# Side-chain changes in a nanobody designed against a MerR family regulator

The target is a bacterial MerR family transcriptional regulator.

Target sequence: MSVIVKKLYYSISEVCEMTQLKQYVLRYWENEFDILQPSKNRSGNRIYTKEDIENILVIKRLLYDEKYTIEGAKKVLSEEESHATIQTETDTIQLFREIKSDIMSIIKDLK

Starting nanobody, numbered sequentially along its chain: EVQLVESGGGQVETGGSLRLSCQASGSTDSILEMAWFRQRPGKEREFVATIIDLSGRTTYGSSVKGRFTISRDNAKSTVYLQMNSLKPEDTAVYYCYAKLEYGESWGQGTQVTVSS

This is the structural model for those sequences.
Amino acid sequence: MSVIVKKLYYSISEVCEMTQLKQYVLRYWENEFDILQPSKNRSGNRIYTKEDIENILVIKRLLYDEKYTIEGAKKVLSEEESHATIQTETDTIQLFREIKSDIMSIIKDLK
Amino acid sequence: EVQLVESGGGQVETGGSLRLSCQASGSTDSILEMAWFRQRPGKEREFVATIIDLSGRTTYGSSVKGRFTISRDNAKSTVYLQMNSLKPEDTAVYYCYAKLEYGESWGQGTQVTVSS
């Protein structure tokens, strides 16, 4: 008989395979990021939920794709999304886009 | 295991809007996140936007934040990318992406062309 209940918990080895990360990276992130606090089973081994894995993917996106430093990623994660936060980030991003566009125009003119 | 079908690409003028759709089918319970990536001419594939399955948390690449919005339907099987205030530098092939518990799936891509 196949398993008929959805898997609720994952080991560190399974999470490493799922996320393409090494165990020491996950342990380090656990020390650095408040959103990554997996529970432990009765034997003291870490157990991860789907929510924990999703949080790992968020951290990975910030560090690897958006190239944040760990401190930068911590700041982003500690700020809850809100209308004021979104508006502030939108204004900053708009300014950054304008600067990037100006730089790209200058480069194009030099070619 | 998971199939991604993109639609909505095309040609639009600068300042215009376009909405991309991506429908996921198959073993969709295994999806941890869905995302959009793009590959601009002469550039490497780059992150555009993602939405996390359980939390619904969204994250955007810096070049599109404030202009693009990722969303999904109530069944979480279709993901959208609303692209507003389009610029010629947004011209790219846009790829739908799903991160699964094991592995990942990519769509075939849809061309978006923004004319001056």
């Amino acid at each position: 008989m196949s398993v008929i209940v959805k898997k609720l918990y994952y080991s560190i080895s399974e999470v490493c395979e799922m996320t393409q990360l090494k165990q020491y990276v996950l342990r380090y992130w656990e020390n650095e990021f408040d959103i990554l606090q997996p529970s432990k089973n009765r034997s003291g081994n870490r157990i991860y939920t789907k929510e924990d894995i999703e949080n790992i993917l968020v951290i990975k996106r910030l560090l690897y794709d958006e190239k944040y430093t760990i401190e930068g990623a911590k700041k982003v994660l500690s700020e809850e999304e809100s209308h004021a936060t979104i508006q502030t980030e939108t204004d900053t991003i708009q300014l950054f886009r304008e600067i990037k566009s100006d730089i790209m125009s200058i480069i194009k003119d030099l070619k | 295991e998971v199939q991604l079908v993109e639609s909505g690409g095309g040609q639009v003028e600068t300042g215009g809007s376009l909405r991309l759709s991506c429908q996921a089918s198959g073993s969709t319970d295994s999806i941890l996140e869905m995302a959009w990536f793009r590959q601009r001419p002469g550039k490497e594939r780059e992150f555009v936007a993602t939405i996390i399955d359980l939390s619904g948390r969204t994250t955007y690449g810096s070049s599109v934040k404030g202009r693009f919005t990722i969303s999904r339907d109530n069944a979480k099987s279709t993901v959208y990318l609303q692209m507003n205030s389009l610029k010629p530098e947004d011209t790219a092939v846009y790829y739908c992406y799903a991160k699964l518990e094991y592995g990942e799936s990519w769509g075939q891509g849809t061309q978006v062309t923004v004319s001056s």

All structures, and all judgements of whether a change strengthens, weakens or preserves binding, are computed rather than measured.

## R57I

With R57I in CDR2, the binder's hold on the target is predicted to loosen. Isoleucine rests against target V58, as arginine does, but the binder shifts: its D29 gains a backbone hydrogen bond to target K50, and its Y102 leaves target E17. Hydrophobic contact with V58 therefore seems to be only part of what arginine supplies. The starting design remains the current lead.

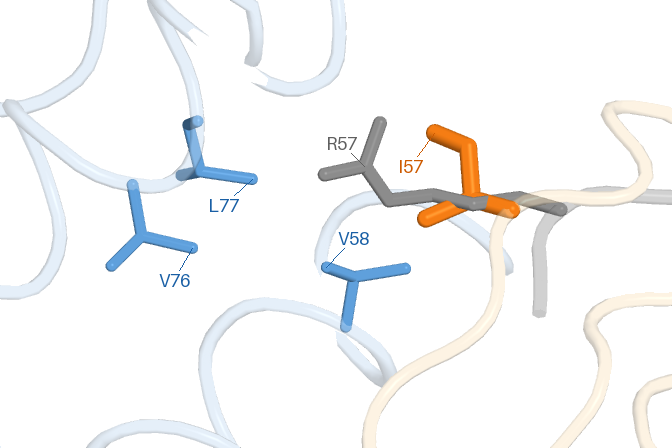
R57I beside target V58, V76 and L77, with the old side chain in gray, the new one in orange and target residues in blue. Dashes in these pictures mark polar contacts in a single prediction; the text goes by what most predictions agree on, which may be fewer bonds.

## L32K

In predicted binding, the L32K variant is severely impaired. The CDR1 leucine lies against target K50 and L57, whereas the lysine variant cannot be placed reliably. A likely reason is that a positive charge suits neither the hydrophobic L57 nor the similarly charged K50. Leucine stays.

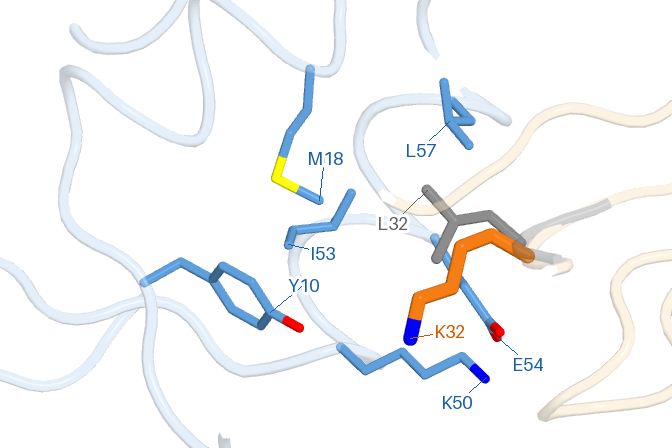
L32K laid onto the earlier pose, among target Y10, M18, K50, I53 and L57.

## R57K and Y102K

Grafting R57K and Y102K onto the current lead loosens its modelled grip. Binder K57 gives up arginine's packing against target V58 and only grazes target N55 and E80. In CDR3, K102 finds no stable replacement for tyrosine's contacts with target E17 and M18. The binder moves, bringing framework F37 against target R61. Neither change can be blamed alone, and both are dropped.

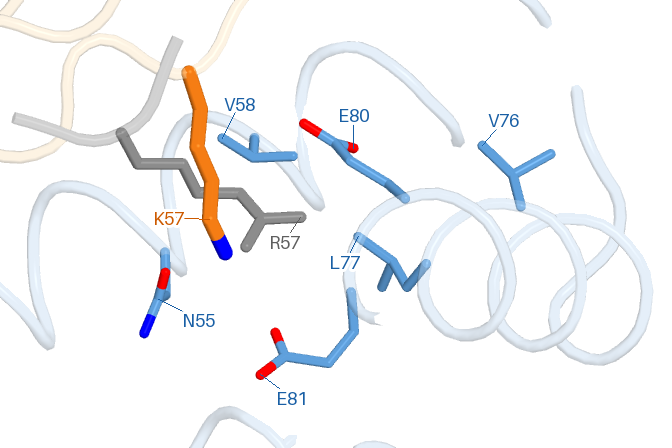
R57K near target N55, V58 and E80.

## D53N

Variant D53N is predicted to preserve affinity. The CDR2 aspartate forms a salt bridge with target K50 but lies near the like-charged target E54; neutral asparagine gives up both attraction and repulsion. Binder E101 picks up a salt bridge to K50, which may compensate, while binder L32 and L54 lose packing against target K50 and E51, respectively. The change is not adopted.

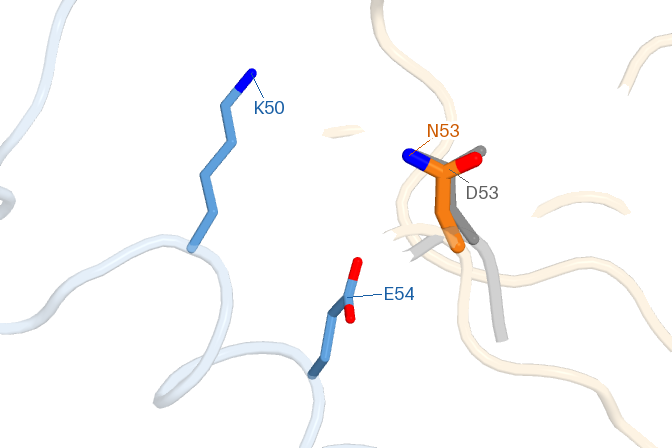
D53N beside target K50 and E54.

## D29G

With D29G, the modelled binder appears to bind about as tightly. The CDR1 aspartate only brushes target K6 and K50, and glycine makes no lasting contact, so there is probably little to lose at this peripheral site. The current lead keeps D29.

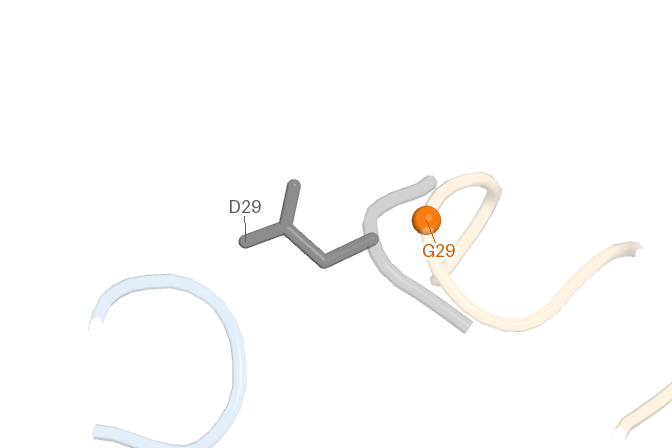
D29G, with no target residue close enough to be drawn.

## L32S

Once L32S is present, the binder's hold is expected to loosen sharply. No dependable bound structure emerges, but serine is presumably too small and polar to replace leucine against target L57 and the aliphatic stem of target K50. Together with L32K, this suggests that the position needs hydrophobic bulk. The change is discarded.

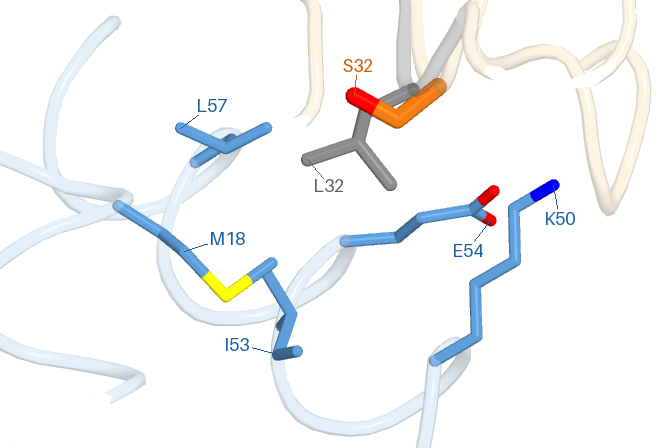
L32S laid onto the earlier pose, near target M18, K50, I53 and L57.

## I52L and E101M

Computed binding is improved in the variant carrying I52L and E101M. In CDR2, leucine retains isoleucine's packing against target E54 and V58. In CDR3, glutamate's hydrogen bond to target Y10 and contact with target M18 give way to methionine lying against Y10, a favorable pairing of a nonpolar chain with an aromatic ring.

Target E54 also gains a backbone hydrogen bond with binder D53 and a hydrogen bond with binder S55, while losing its packing against binder L54. Either change could be responsible for the improvement, and both enter the current lead.

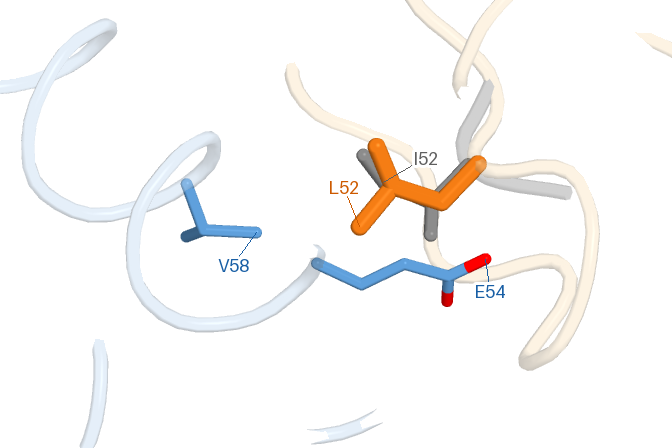
I52L beside target E54 and V58.

## L52R

Introducing L52R into the current lead greatly weakens its predicted grip. Leucine sits against target E54 and V58, whereas the arginine variant has no trustworthy placement. Although E54 offers an opposite charge, the site probably cannot accommodate a long, charged side chain beside V58. Leucine is retained.

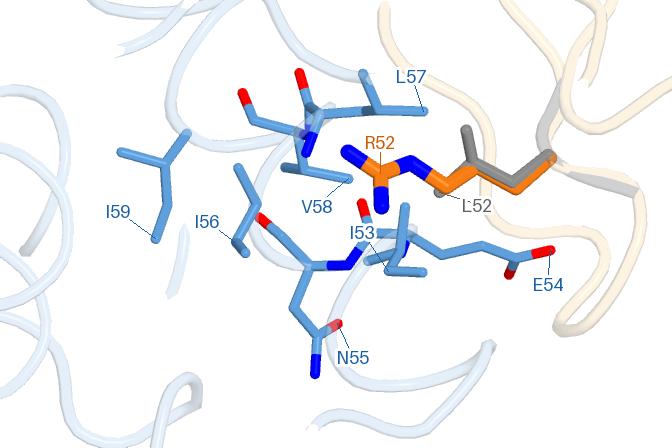
L52R laid onto the earlier pose, near target E54, L57 and V58.

## M101A

Variant M101A is classed as affinity-preserving in the predictions. Alanine loses methionine's packing against target Y10 and scarcely reaches target M18. That packing thus seems dispensable, hinting that the earlier gain comes from L52 or from removing the glutamate. The current lead keeps M101.

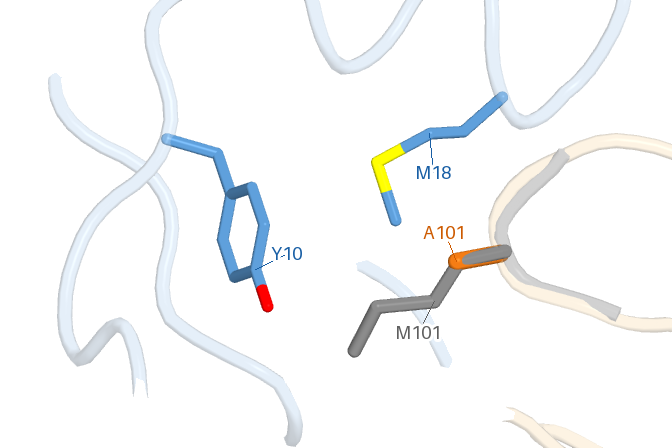
M101A near target Y10 and M18.

## R57Y

With R57Y, the binder is predicted to bind far less tightly. In the current lead, R57 both lies against target V58 and forms a salt bridge with target E80; tyrosine keeps only the packing. The binder shifts, adding contacts with target K50, I53 and L57, but its framework F47 and S62 lose target E66, and its Y102 loses target E17. The missing charge pair and the displacement plausibly both contribute. Arginine stays.

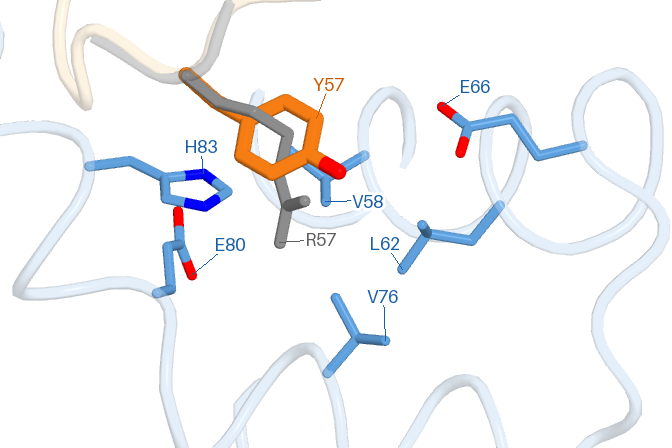
R57Y near target V58, L62, E66 and E80, with the old binder laid onto the new pose.

## I31T and L52V

When I31T and L52V are both present, the binder's hold is expected to stay much the same. In CDR1, T31 makes a backbone hydrogen bond to target K50, which I31 only skims in the current lead. The shorter V52 keeps target E54 but no longer reaches target V58.

Elsewhere, binder L32, E33 and L54 gain packing, while binder S55 loses its hydrogen bonding to target E54 and binder Y102 leaves target E17. These gains and losses may cancel. Neither change is carried forward.

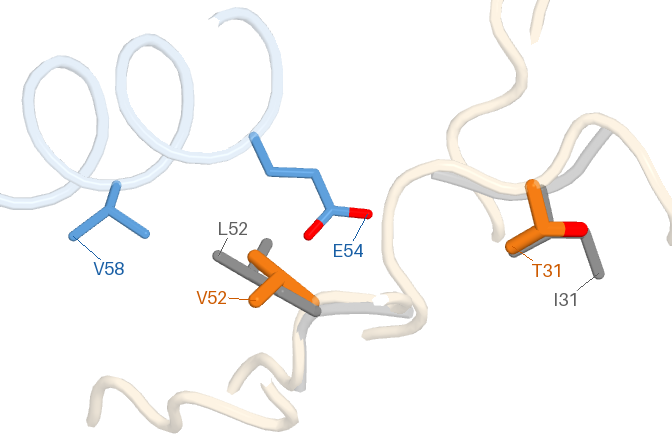
L52V and I31T with target E54 and V58, the old binder laid onto the new pose.

## L54Q and S55H

For the variant with L54Q and S55H, predicted binding is heavily impaired. In the current lead, CDR2 residue L54 rests on target K50 and E51, and both it and binder S55 hydrogen-bond to target E54. The variant yields no reliable complex. Glutamine may pack poorly, or histidine may crowd a site suited to serine, but the effects cannot be separated. Both changes are dropped.

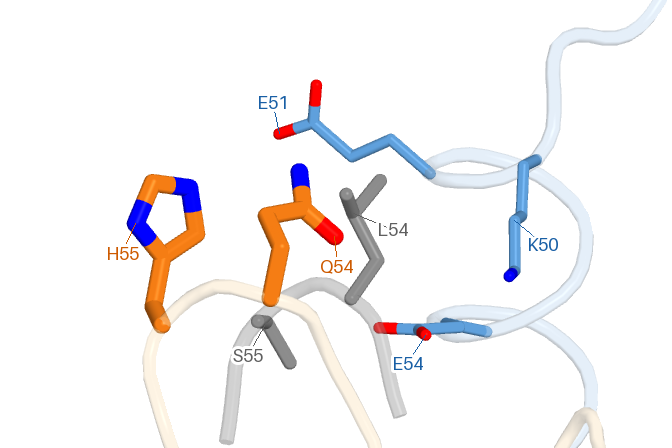
L54Q and S55H laid onto the earlier pose, beside target K50, E51 and E54.

## D53S

Placing D53S in the current lead loosens its computed grip. Serine preserves the backbone hydrogen bond to target E54 but loses aspartate's packing and salt bridge with target K50. Binder R57 also loses its bridge to target E80. The contrast with D53N may reflect serine's shorter reach, or the fact that binder E101 is no longer there to pair with K50. Aspartate stays.

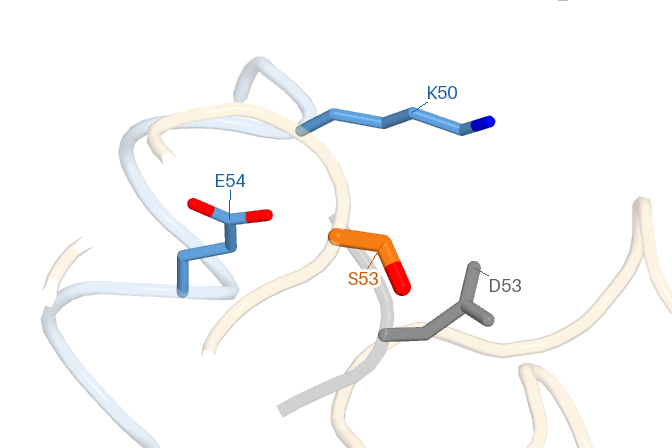
D53S beside target K50 and E54.

## L32F

Variant L32F is predicted to enhance affinity. Where leucine meets target K50 and L57, phenylalanine leaves L57 and spreads across target Y10, M18, K50 and I53. The larger ring appears to fill this mostly hydrophobic patch more completely.

Binder I31 regains its backbone hydrogen bond to target K50. In CDR3, K99 and M101 gain packing against target M18 and E14, respectively, while Y102 ceases to pack against target E17 and M18. The variant becomes the current lead.

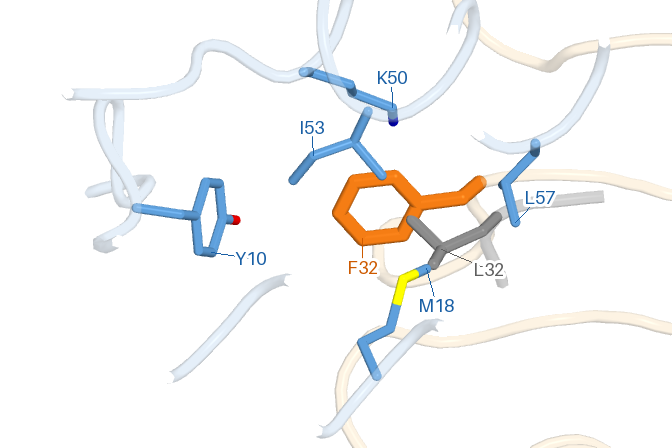
L32F among target Y10, M18, K50, I53 and L57.

## F32Y

With F32Y, the binder appears in the prediction to bind just as tightly. Tyrosine keeps the ring's contacts with target M18, K50 and I53, though not with target Y10. The aromatic ring seems to be what matters, with the hydroxyl tolerated but adding no benefit. Phenylalanine is retained.

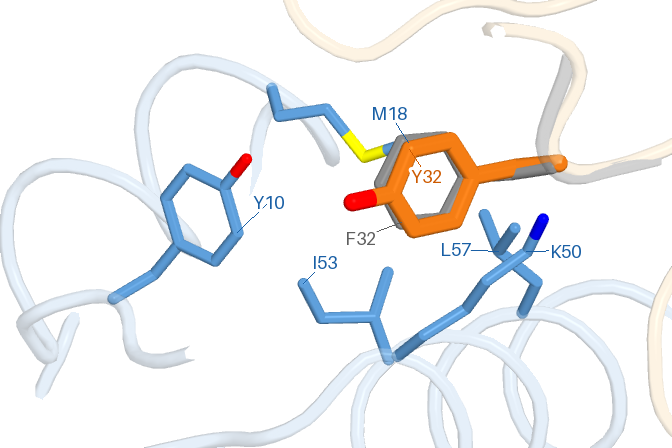
F32Y among target Y10, M18, K50, I53 and L57.

## L52M

Provided L52M is present, the binder's hold is predicted to tighten. Methionine maintains leucine's packing against target E54 and V58 and extends to target L57, the residue that binder position 32 leaves on becoming phenylalanine. Its flexible, unbranched chain probably supplies reach without the cost of arginine's charge. M52 joins the current lead.

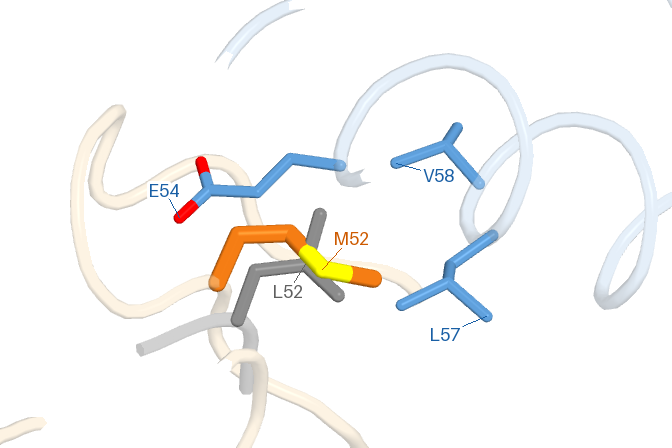
L52M beside target E54, L57 and V58.

## D29F

Modelled binding of the D29F variant is essentially unchanged. Aspartate makes glancing contact with target K6 and K50, and phenylalanine merely brushes K50. As with glycine, the position seems too far out for its side chain to matter much. The change is not kept.

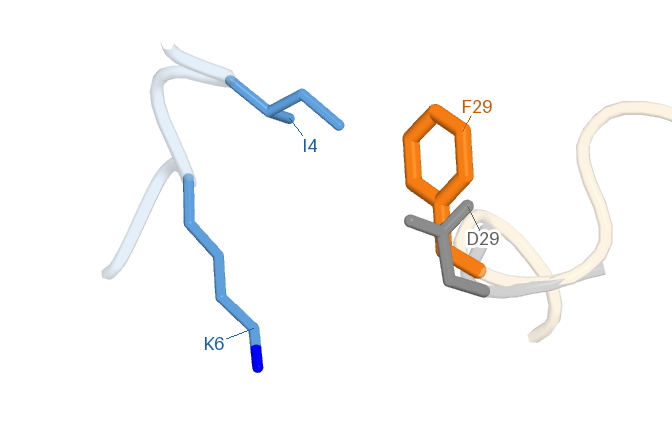
D29F near target I4 and K6.

## R57N and K99S

Adding R57N and K99S to the current lead sharply loosens its predicted grip. Asparagine loses arginine's salt bridge to target E80 and only skims target N55 and V58. In CDR3, serine gives up lysine's packing against target M18 and its hydrogen bond to that residue's backbone. Both replacements look too short for their partners, although their shares of the loss are unknown. Neither is adopted.

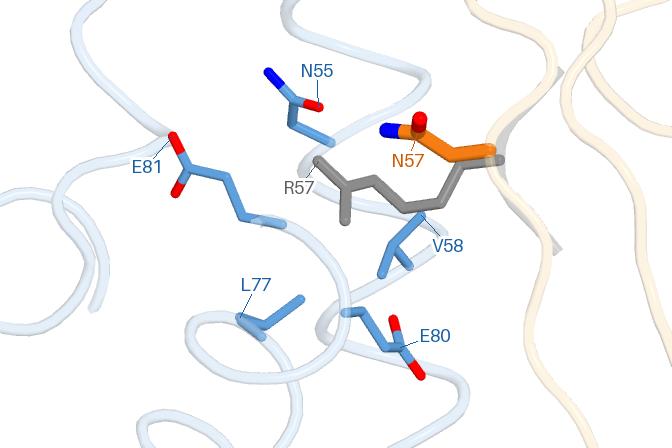
R57N near target N55, V58 and E80.

## F32S and T59F

The variant with F32S and T59F is computed to lower affinity greatly. Serine abandons the ring's contacts with target Y10, M18, K50 and I53. In CDR2, F59 settles against target V58, L62 and E80, where threonine has only faint contacts. Binder D53 also loses its packing against target K50, and binder R57 its bridge to E80. The L32S result makes serine the likelier cause, but T59F is untested alone. Both changes are discarded.

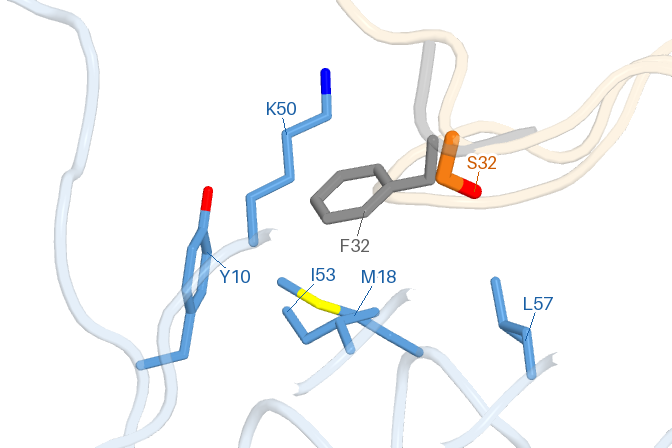
F32S among target Y10, M18, K50, I53 and L57.

## L32F, I52M and E101M together

The best design overall carries L32F, I52M (reached through leucine) and E101M. It is predicted to bind far better than the starting nanobody, and its interface is modelled with confidence.

Final sequence: EVQLVESGGGQVETGGSLRLSCQASGSTDSIFEMAWFRQRPGKEREFVATIMDLSGRTTYGSSVKGRFTISRDNAKSTVYLQMNSLKPEDTAVYYCYAKLMYGESWGQGTQVTVSS

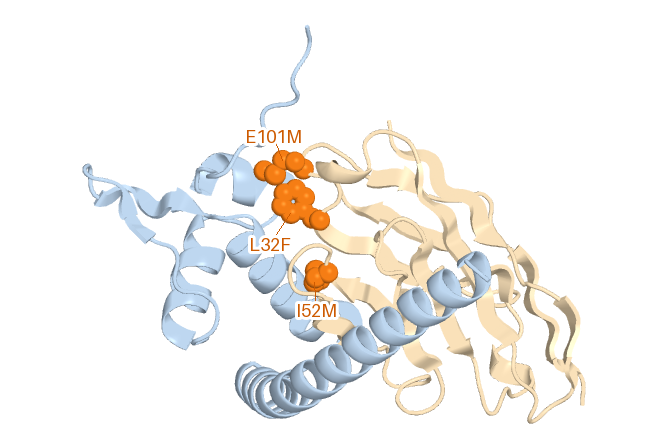
The whole final complex, with the target in pale blue, the binder in pale orange and the L32F, I52M and E101M side chains as orange spheres.

## What the target wants from a binder

The predictions favor hydrophobic side chains at binder positions 32 and 52. Position 32 does best with an aromatic ring, phenylalanine or tyrosine, against target M18, K50 and I53. Position 52 does best with methionine, which spans target E54, L57 and V58.

Around this core, they favor keeping binder R57, whose length and charge suit target V58 and E80, and binder D53 opposite target K50. Binder L54 and S55 at target E54, and binder K99 at target M18, also appear worth keeping, though the evidence comes from paired changes. Binder E33 pairs with target R61, and binder F47 covers target R61, D65 and E66, but neither is varied. Binder positions 29 and 101 accept both small and large side chains.

The predictions disfavor a positive charge at either core position, serine at 32 or 53, and every tested variant that replaces R57.